# Substitutions in a nanobody against SecB

The target is the protein-export protein SecB from an unclassified Variovorax.

Target sequence: MTQPTLNLHAILTRTSRLETKKLPQEAVGKFEFEVNIANTWRALAEKSRYAASVALTLKGRVEGAEVLTGEYVVEGIVEIVDHDEASKQHILAIWVPNQLVPYIRELLSSSTSRSGFPTILLPPVVFQPPTIIPEPSTLPGSPKQLH

Starting nanobody, numbered sequentially along the chain: EVQLVESGGGLVQPGGSLRLSCAASGRTFSTYPMAWFRQAPGQEREFVAGINRKGNIALYADSVRGRFTNSRDNSKNTLYLQMNSLRAEDTAVYYCAATSKDIFKNLQYEESYDYWGQGTLVTVSS

Modelled complex:
Amino acid sequence: MTQPTLNLHAILTRTSRLETKKLPQEAVGKFEFEVNIANTWRALAEKSRYAASVALTLKGRVEGAEVLTGEYVVEGIVEIVDHDEASKQHILAIWVPNQLVPYIRELLSSSTSRSGFPTILLPPVVFQPPTIIPEPSTLPGSPKQLH
Amino acid sequence: EVQLVESGGGLVQPGGSLRLSCAASGRTFSTYPMAWFRQAPGQEREFVAGINRKGNIALYADSVRGRFTNSRDNSKNTLYLQMNSLRAEDTAVYYCAATSKDIFKNLQYEESYDYWGQGTLVTVSS
Repeated sequence: MTQPTLNLHAILTRTSRLETKKLPQEAVGKFEFEVNIANTWRALAEKSRYAASVALTLKGRVEGAEVLTGEYVVEGIVEIVDHDEASKQHILAIWVPNQLVPYIRELLSSSTSRSGFPTILLPPVVFQPPTIIPEPSTLPGSPKQLH
Repeated sequence: EVQLVESGGGLVQPGGSLRLSCAASGRTFSTYPMAWFRQAPGQEREFVAGINRKGNIALYADSVRGRFTNSRDNSKNTLYLQMNSLRAEDTAVYYCAATSKDIFKNLQYEESYDYWGQGTLVTVSS
């Protein structure tokens, strides 16, 4: 039986967009922001190749008035060979998205740093299974979870 | 119209573990982001961990990353905080929080949350 392999071939910026709605002197007060993050993946035409994406949308407000918006999408191209379906789902839904977070963080900070409003640094968010996965058994021969 | 009740606090030695629970009543919480905050004596309340409505995206304060795991069971309307490798500086009252809004706000800010529990005391002492 062949050994399972995982290769991250590329990390691509698919969208990097920031739009400011006001000059800083036109919006005086407390700056607040809101982000929404999502992920998805799809199979590619090439055998054993997949694209997994993280998308972030941003809204910034001063005293309730919207002063900026942003949209950022980063996509990882991975090859996944001889993994079972559960392992493949974990790689695409959890592992790859977590590899993409720093790239989203950089896009957000670099673009907002020149907006005239406070620079926004994405906190270290983590993709994880929707429910707690029980810790693996400590019995001999327990398989390691791939990342 | 939503009530949050924390449980699972107690006295534990450094390096030990505890699991906190936050039960929601009055309304179903399956559609709202939730978080844990904590407050040590004489300090301001600080963010510990946040989680989106699906439970698949979480945020952790730097001081707890790798030691604490935030999770939720939407079928039981319950939020959990698994705390491992506890330290004396983790001693605090731990609060559960939830927002009433459909739109996800920043998880780390108190202002994002409309509902708060009464808190559960965690004491880490040798």

Every structure and binding outcome here was predicted, and none was measured.

## G55S + N56S + L59A + F104G

Per the model, G55S + N56S + L59A + F104G probably impaired recognition of the target severely. In the starting design, CDR2 residues G55 and N56 made backbone hydrogen bonds to target Q128, L59 lay against target P123, P124 and V125, and F104 in CDR3 only grazed the target. The candidate could not be placed reliably, so no single substitution could be blamed. The starting design remained the current lead.

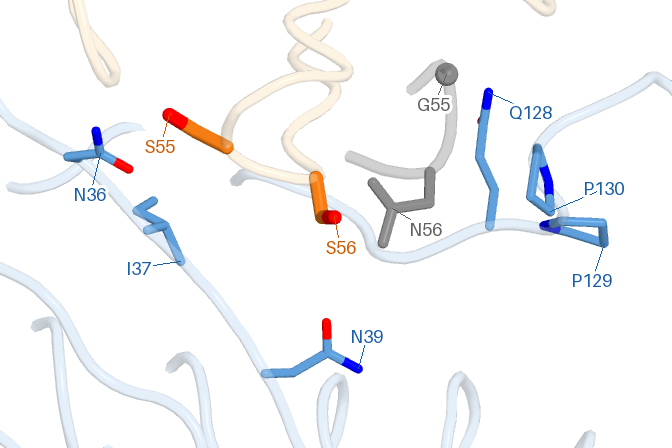
N56S and G55S laid onto the earlier pose near target N39, Q128 and P130, with old side chains gray, new ones orange and target residues blue. Here and below, any dashes link polar atoms that lie close in one sampled model; the text counts only contacts that most of the models share.

## G55A + F104L

By the model's reckoning, the G55A + F104L variant was a weaker binder than the current lead. L104 rested against target V35, but A55 touched target P130 in place of the hydrogen bond to Q128, and the pose shifted. Glycine permits backbone angles that alanine disfavors, which may explain the lost bond, although the substitutions were not tested apart. Neither was kept.

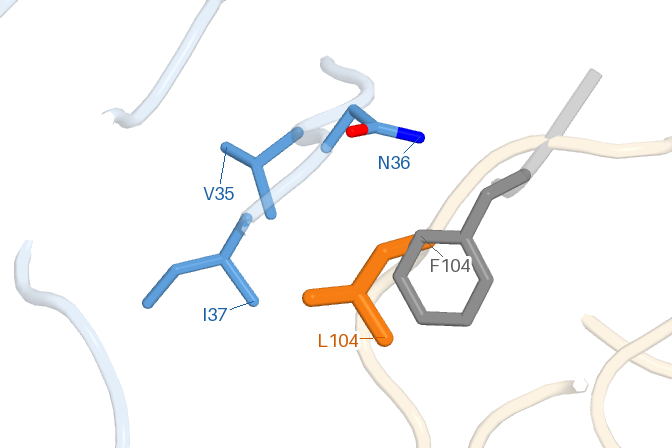
F104L beside target V35, N36 and I37.

## I103N + F104I

Predicted binding after I103N + F104I was stronger. The original CDR3 residues had scarcely reached the target strand around E34. Now N103 hydrogen-bonded to the backbone of target F33 and V35 and lay against E34, while I104 paired its backbone with V35 and packed against target V35, I37 and V125. Binder K105 also gained contact with target F33.

An exposed strand edge offers backbone groups for hydrogen bonding, and a polar residue beside a strand-favoring hydrophobic one plausibly suited it. This candidate became the current lead.

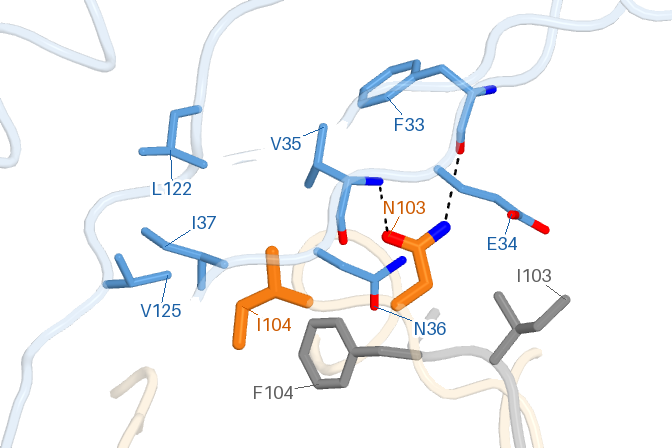
F104I and I103N near target F33, E34, V35, I37 and V125, with the old binder laid onto the new pose.

## K105L

With K105L, the binder was predicted to bind more avidly. Lysine at this CDR3 position had touched only target F33, whereas leucine reached F33, V35, I120 and L122. These residues form a nonpolar patch, which probably accommodated a branched hydrocarbon better than a chain ending in a charge. K105L was carried forward.

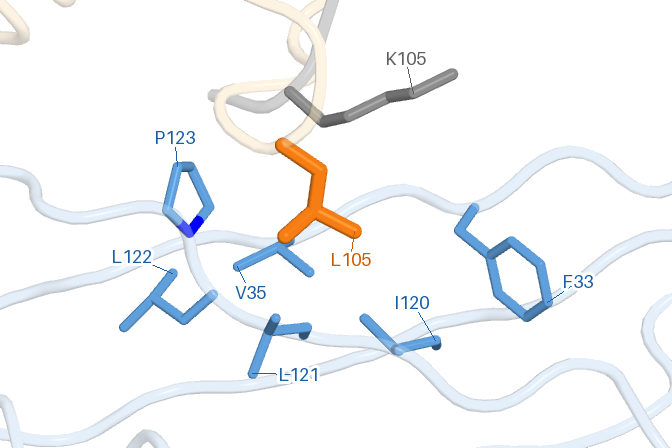
K105L among target F33, V35, I120 and L122.

## P33V + D102N + N106G + Q108E

Bearing P33V + D102N + N106G + Q108E, the binder was expected to bind more strongly. In CDR3, D102 had only brushed the target strand, but N102 made a backbone hydrogen bond to target N36. Binder V33 in CDR1 and G106 and E108 in CDR3 had no lasting target contacts. Binder I104 lost contact with target V125, and L105 with target L122.

Removing a negative charge near target E34 may have helped the loop settle, but D102N was not isolated. All four substitutions entered the current lead.

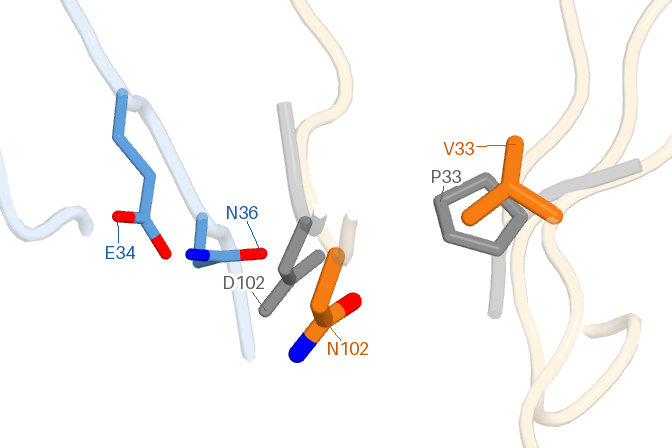
The binder substitutions D102N and P33V, shown with target E34 and N36.

## N56R + L59V

Per the model, N56R + L59V probably impaired recognition greatly. By this stage, binder N56 also hydrogen-bonded to target N39. Arginine kept the backbone bond to target Q128 and the contact with P130, but lost the bond to N39. The shorter V59 no longer reached target P124, and binder Y60 lost its packing against target V126. Either substitution could have loosened CDR2, and both were discarded.

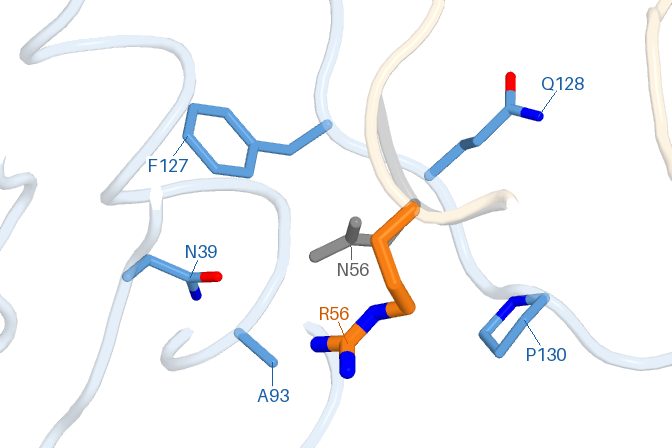
N56R near target N39, Q128 and P130.

## K54S + N103I

By the model's reckoning, the K54S + N103I variant bound more weakly than the current lead. Position 54 in CDR2 merely skimmed target P130 with either side chain. Isoleucine at 103, which has no polar side-chain group, lost steady contact with the target, and the neighboring backbone bonds from binder N102 to target N36 and binder I104 to target V35 disappeared. Binder L105 regained target L122, evidently without compensating. N103I was the likelier cause, and the current lead stood.

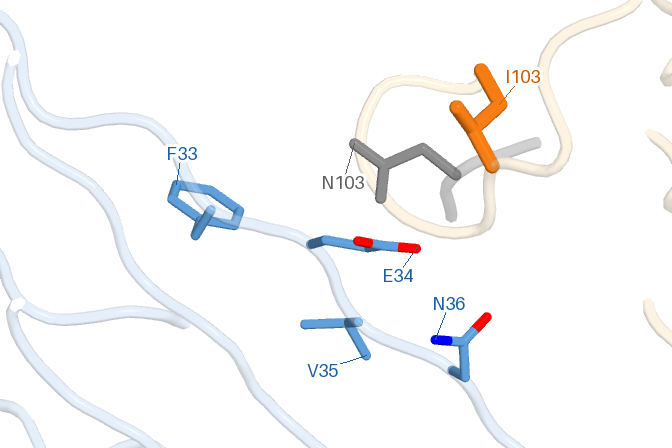
N103I beside target F33, E34, V35 and N36.

## I51G + N56P + A58I + N103F

Computed binding after I51G + N56P + A58I + N103F was far weaker, and no dependable pose emerged. Binder I51 had hardly touched the target, but N56 and A58 had paired their backbones with target Q128 and V126, and N103 had bonded to the strand at V35. Proline lacks a backbone NH and phenylalanine lacks a polar side chain, so both contact regions may have suffered. The candidate was set aside.

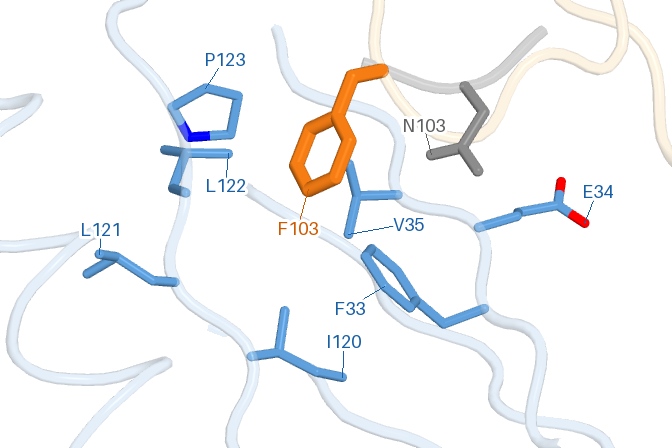
N103F shown with target F33, E34, V35 and the I120 to P123 segment.

## I57L + E110K

With I57L + E110K, the binder was predicted to bind about as well as before. Leucine at 57 in CDR2 packed against target I37, V125 and F127, just as isoleucine had, suggesting that this site accepted either shape of hydrocarbon. Position 110 in CDR3 made no steady target contact with either charge. The current lead was retained.

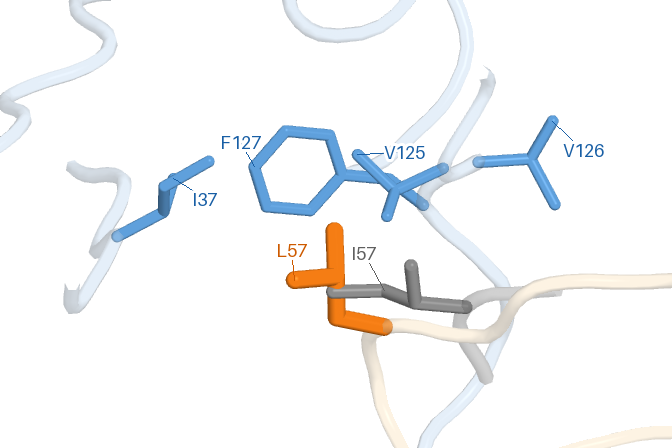
I57L against target I37, V125 and F127.

## N103R

Bearing N103R, the binder was expected to bind less strongly. Arginine lost asparagine's hydrogen bonds to the target backbone and made no stable contact, despite the acidic target E34 nearby. The backbone bonds of binder N102 and I104 vanished again, while L105 regained target L122. Polarity alone thus seemed insufficient, as arginine was probably too long to bond to a strand so close. N103 stayed.

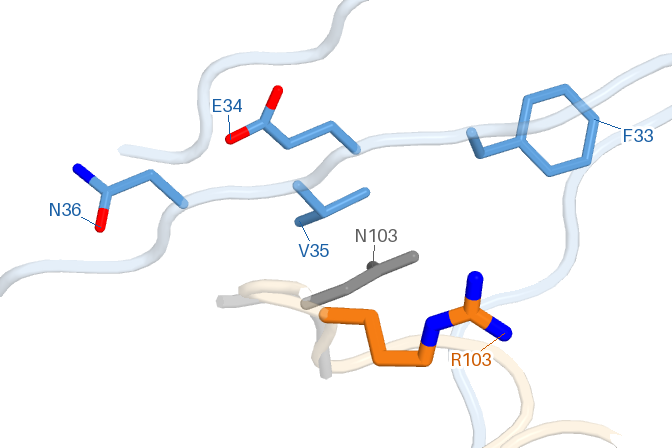
N103R beside target F33, E34, V35 and N36.

## I57T

Per the model, I57T probably impaired recognition drastically, leaving no reliable pose. Isoleucine had nestled among target I37, V125 and F127. Threonine is also branched at the beta carbon, but it is smaller and carries a hydroxyl. Since leucine had been tolerated, the site appeared to need nonpolar bulk more than a particular branching pattern. I57 was kept.

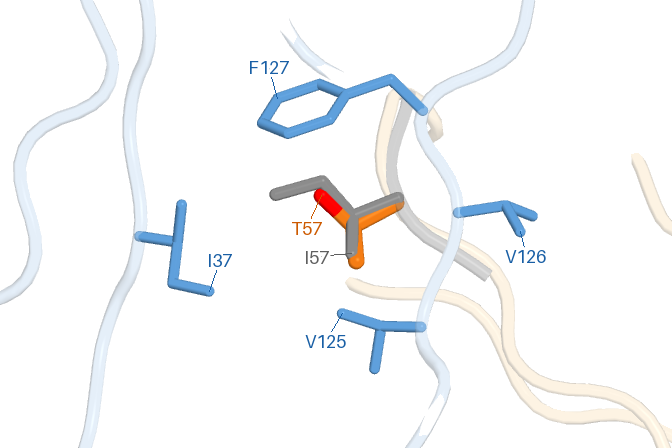
I57T laid onto the earlier pose, near target I37, V125 and F127.

## A58Y

By the model's reckoning, the A58Y variant was a much weaker binder than the current lead. Tyrosine preserved the backbone pairing with target V126, and both it and binder Y60 gained packing against target Q128. However, the pose shifted, and binder G55 and framework N70 lost their backbone hydrogen bonds to Q128. The large ring apparently disturbed the arrangement around Q128, costing more than the added contact returned. A58 remained.

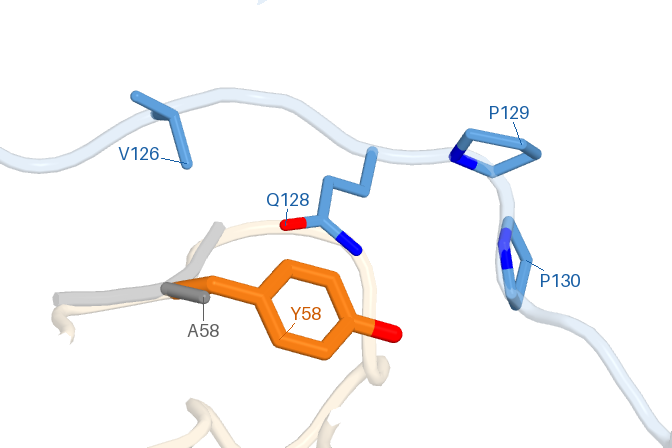
A58Y near target V126, Q128 and P130.

## N103S

Predicted binding after N103S was about the same. Serine lost the hydrogen bond to target F33 but kept the one to the V35 backbone and the contact with E34. The neighboring backbone bonds survived, and binder I104 regained target V125. Set beside isoleucine and arginine, this result suggested that position 103 needed a short polar side chain able to bond to the strand. The current lead kept asparagine.

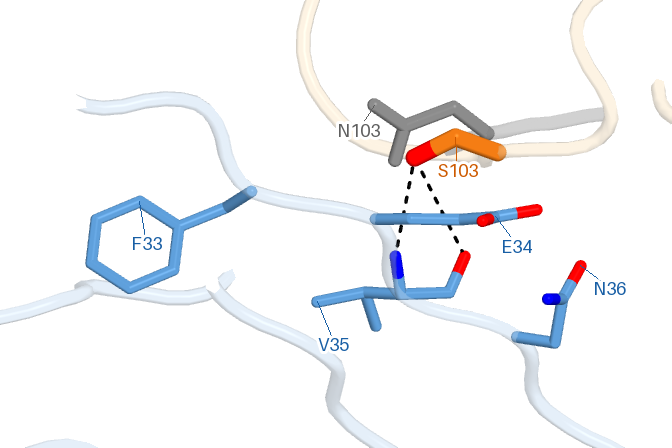
N103S beside target F33, E34 and V35.

## L59P

With L59P, the binder was predicted to bind far less avidly, and it could not be positioned with confidence. Leucine had covered target P123, P124 and V125. Proline has less reach and constrains the backbone, so it may have both removed that packing and distorted the adjacent pairing of binder A58 with target V126. The substitution was dropped.

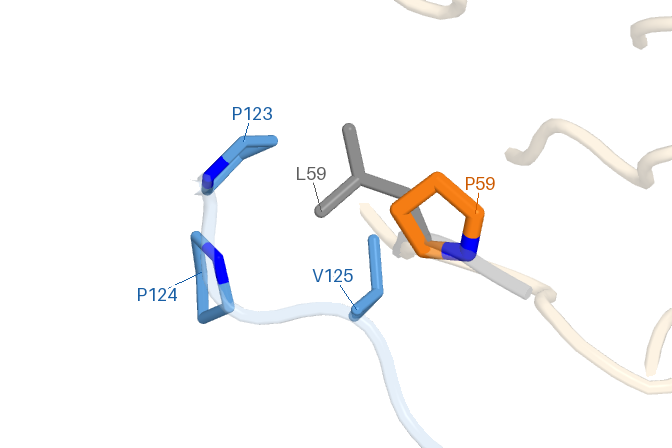
L59P laid onto the earlier pose, beside target P123, P124 and V125.

## I57L + N103I

Bearing I57L + N103I, the binder was expected to bind less strongly. L57 again preserved the contacts with target I37, V125 and F127. I103 again disengaged, the backbone bonds of binder N102 and I104 were lost, and the pose shifted. Because I57L had been tolerated earlier, the loss most likely came from N103I. Neither was adopted.

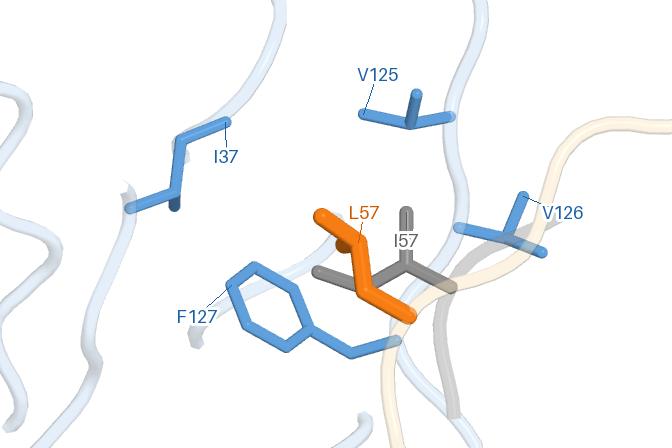
I57L among target I37, V125 and F127.

## L105K

Per the model, the reversion L105K probably impaired recognition. Both side chains touched target F33 and V35, so the contacts alone did not explain the difference. The result agreed with the earlier K105L comparison, however, and may reflect the cost of holding a charge near a nonpolar surface. L105 was retained.

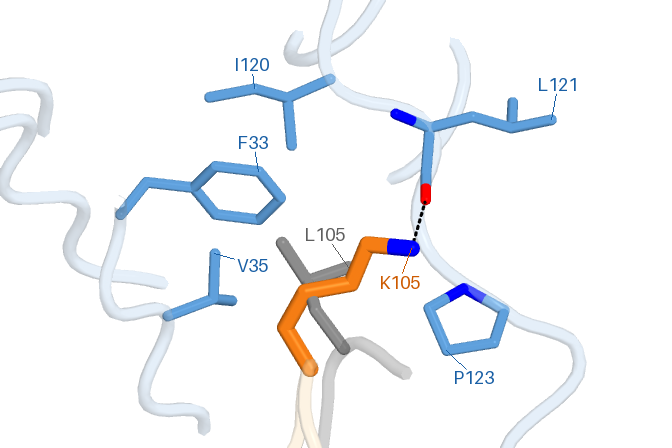
L105K near target F33, V35 and I120.

## G55N + N56T + I57M + I104Y

By the model's reckoning, the G55N + N56T + I57M + I104Y variant was far weaker than the current lead, with no trustworthy pose. It altered the CDR2 residues that bonded to target Q128 and N39, along with both isoleucines that packed against target I37. Disturbing both loops together could have undone the fit, but the individual effects could not be separated. The current lead was unchanged.

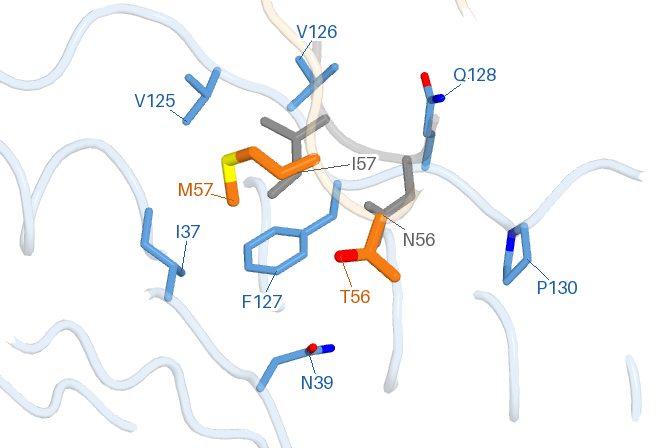
I57M and N56T shown with target I37, N39, V125, F127, Q128 and P130.

## The final design

The best design carried P33V + D102N + I103N + F104I + K105L + N106G + Q108E. It had a confidently modelled interface and was predicted to bind far better than the starting nanobody.

Final sequence: EVQLVESGGGLVQPGGSLRLSCAASGRTFSTYVMAWFRQAPGQEREFVAGINRKGNIALYADSVRGRFTNSRDNSKNTLYLQMNSLRAEDTAVYYCAATSKNNILGLEYEESYDYWGQGTLVTVSS

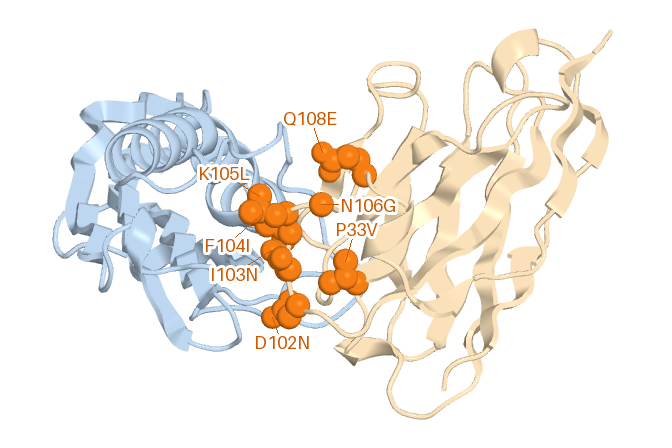
The final complex, with the target pale blue, the binder pale orange and side chains that differ from the start as orange spheres.

## What SecB wants from a binder

The predictions favor a binder that hydrogen-bonds along two stretches of target, F33 to N36 and V126 to Q128, and covers the nonpolar residues beside them.

In CDR2, they favor I or L at 57 against target I37, V125 and F127, and a small residue at 58, where alanine paired with target V126. G55, N56 and L59 are best retained, although only position 59 was varied alone. Framework Y60, N70 and R72 supplied further hydrogen bonds, to target Q128 and T131.

In CDR3, the predictions favor a short polar residue, N or S, at 103 and the nonpolar L at 105 against target F33 and V35. N102 and I104 added backbone bonds to the same strand, with I104 also packing against target V35 and I37, but neither was tested alone.

The modelled outcomes argue against threonine at 57, a bulky ring at 58, proline at 59, long or nonpolar side chains at 103, and lysine at 105. Extra packing did not appear to repay the loss of backbone hydrogen bonds.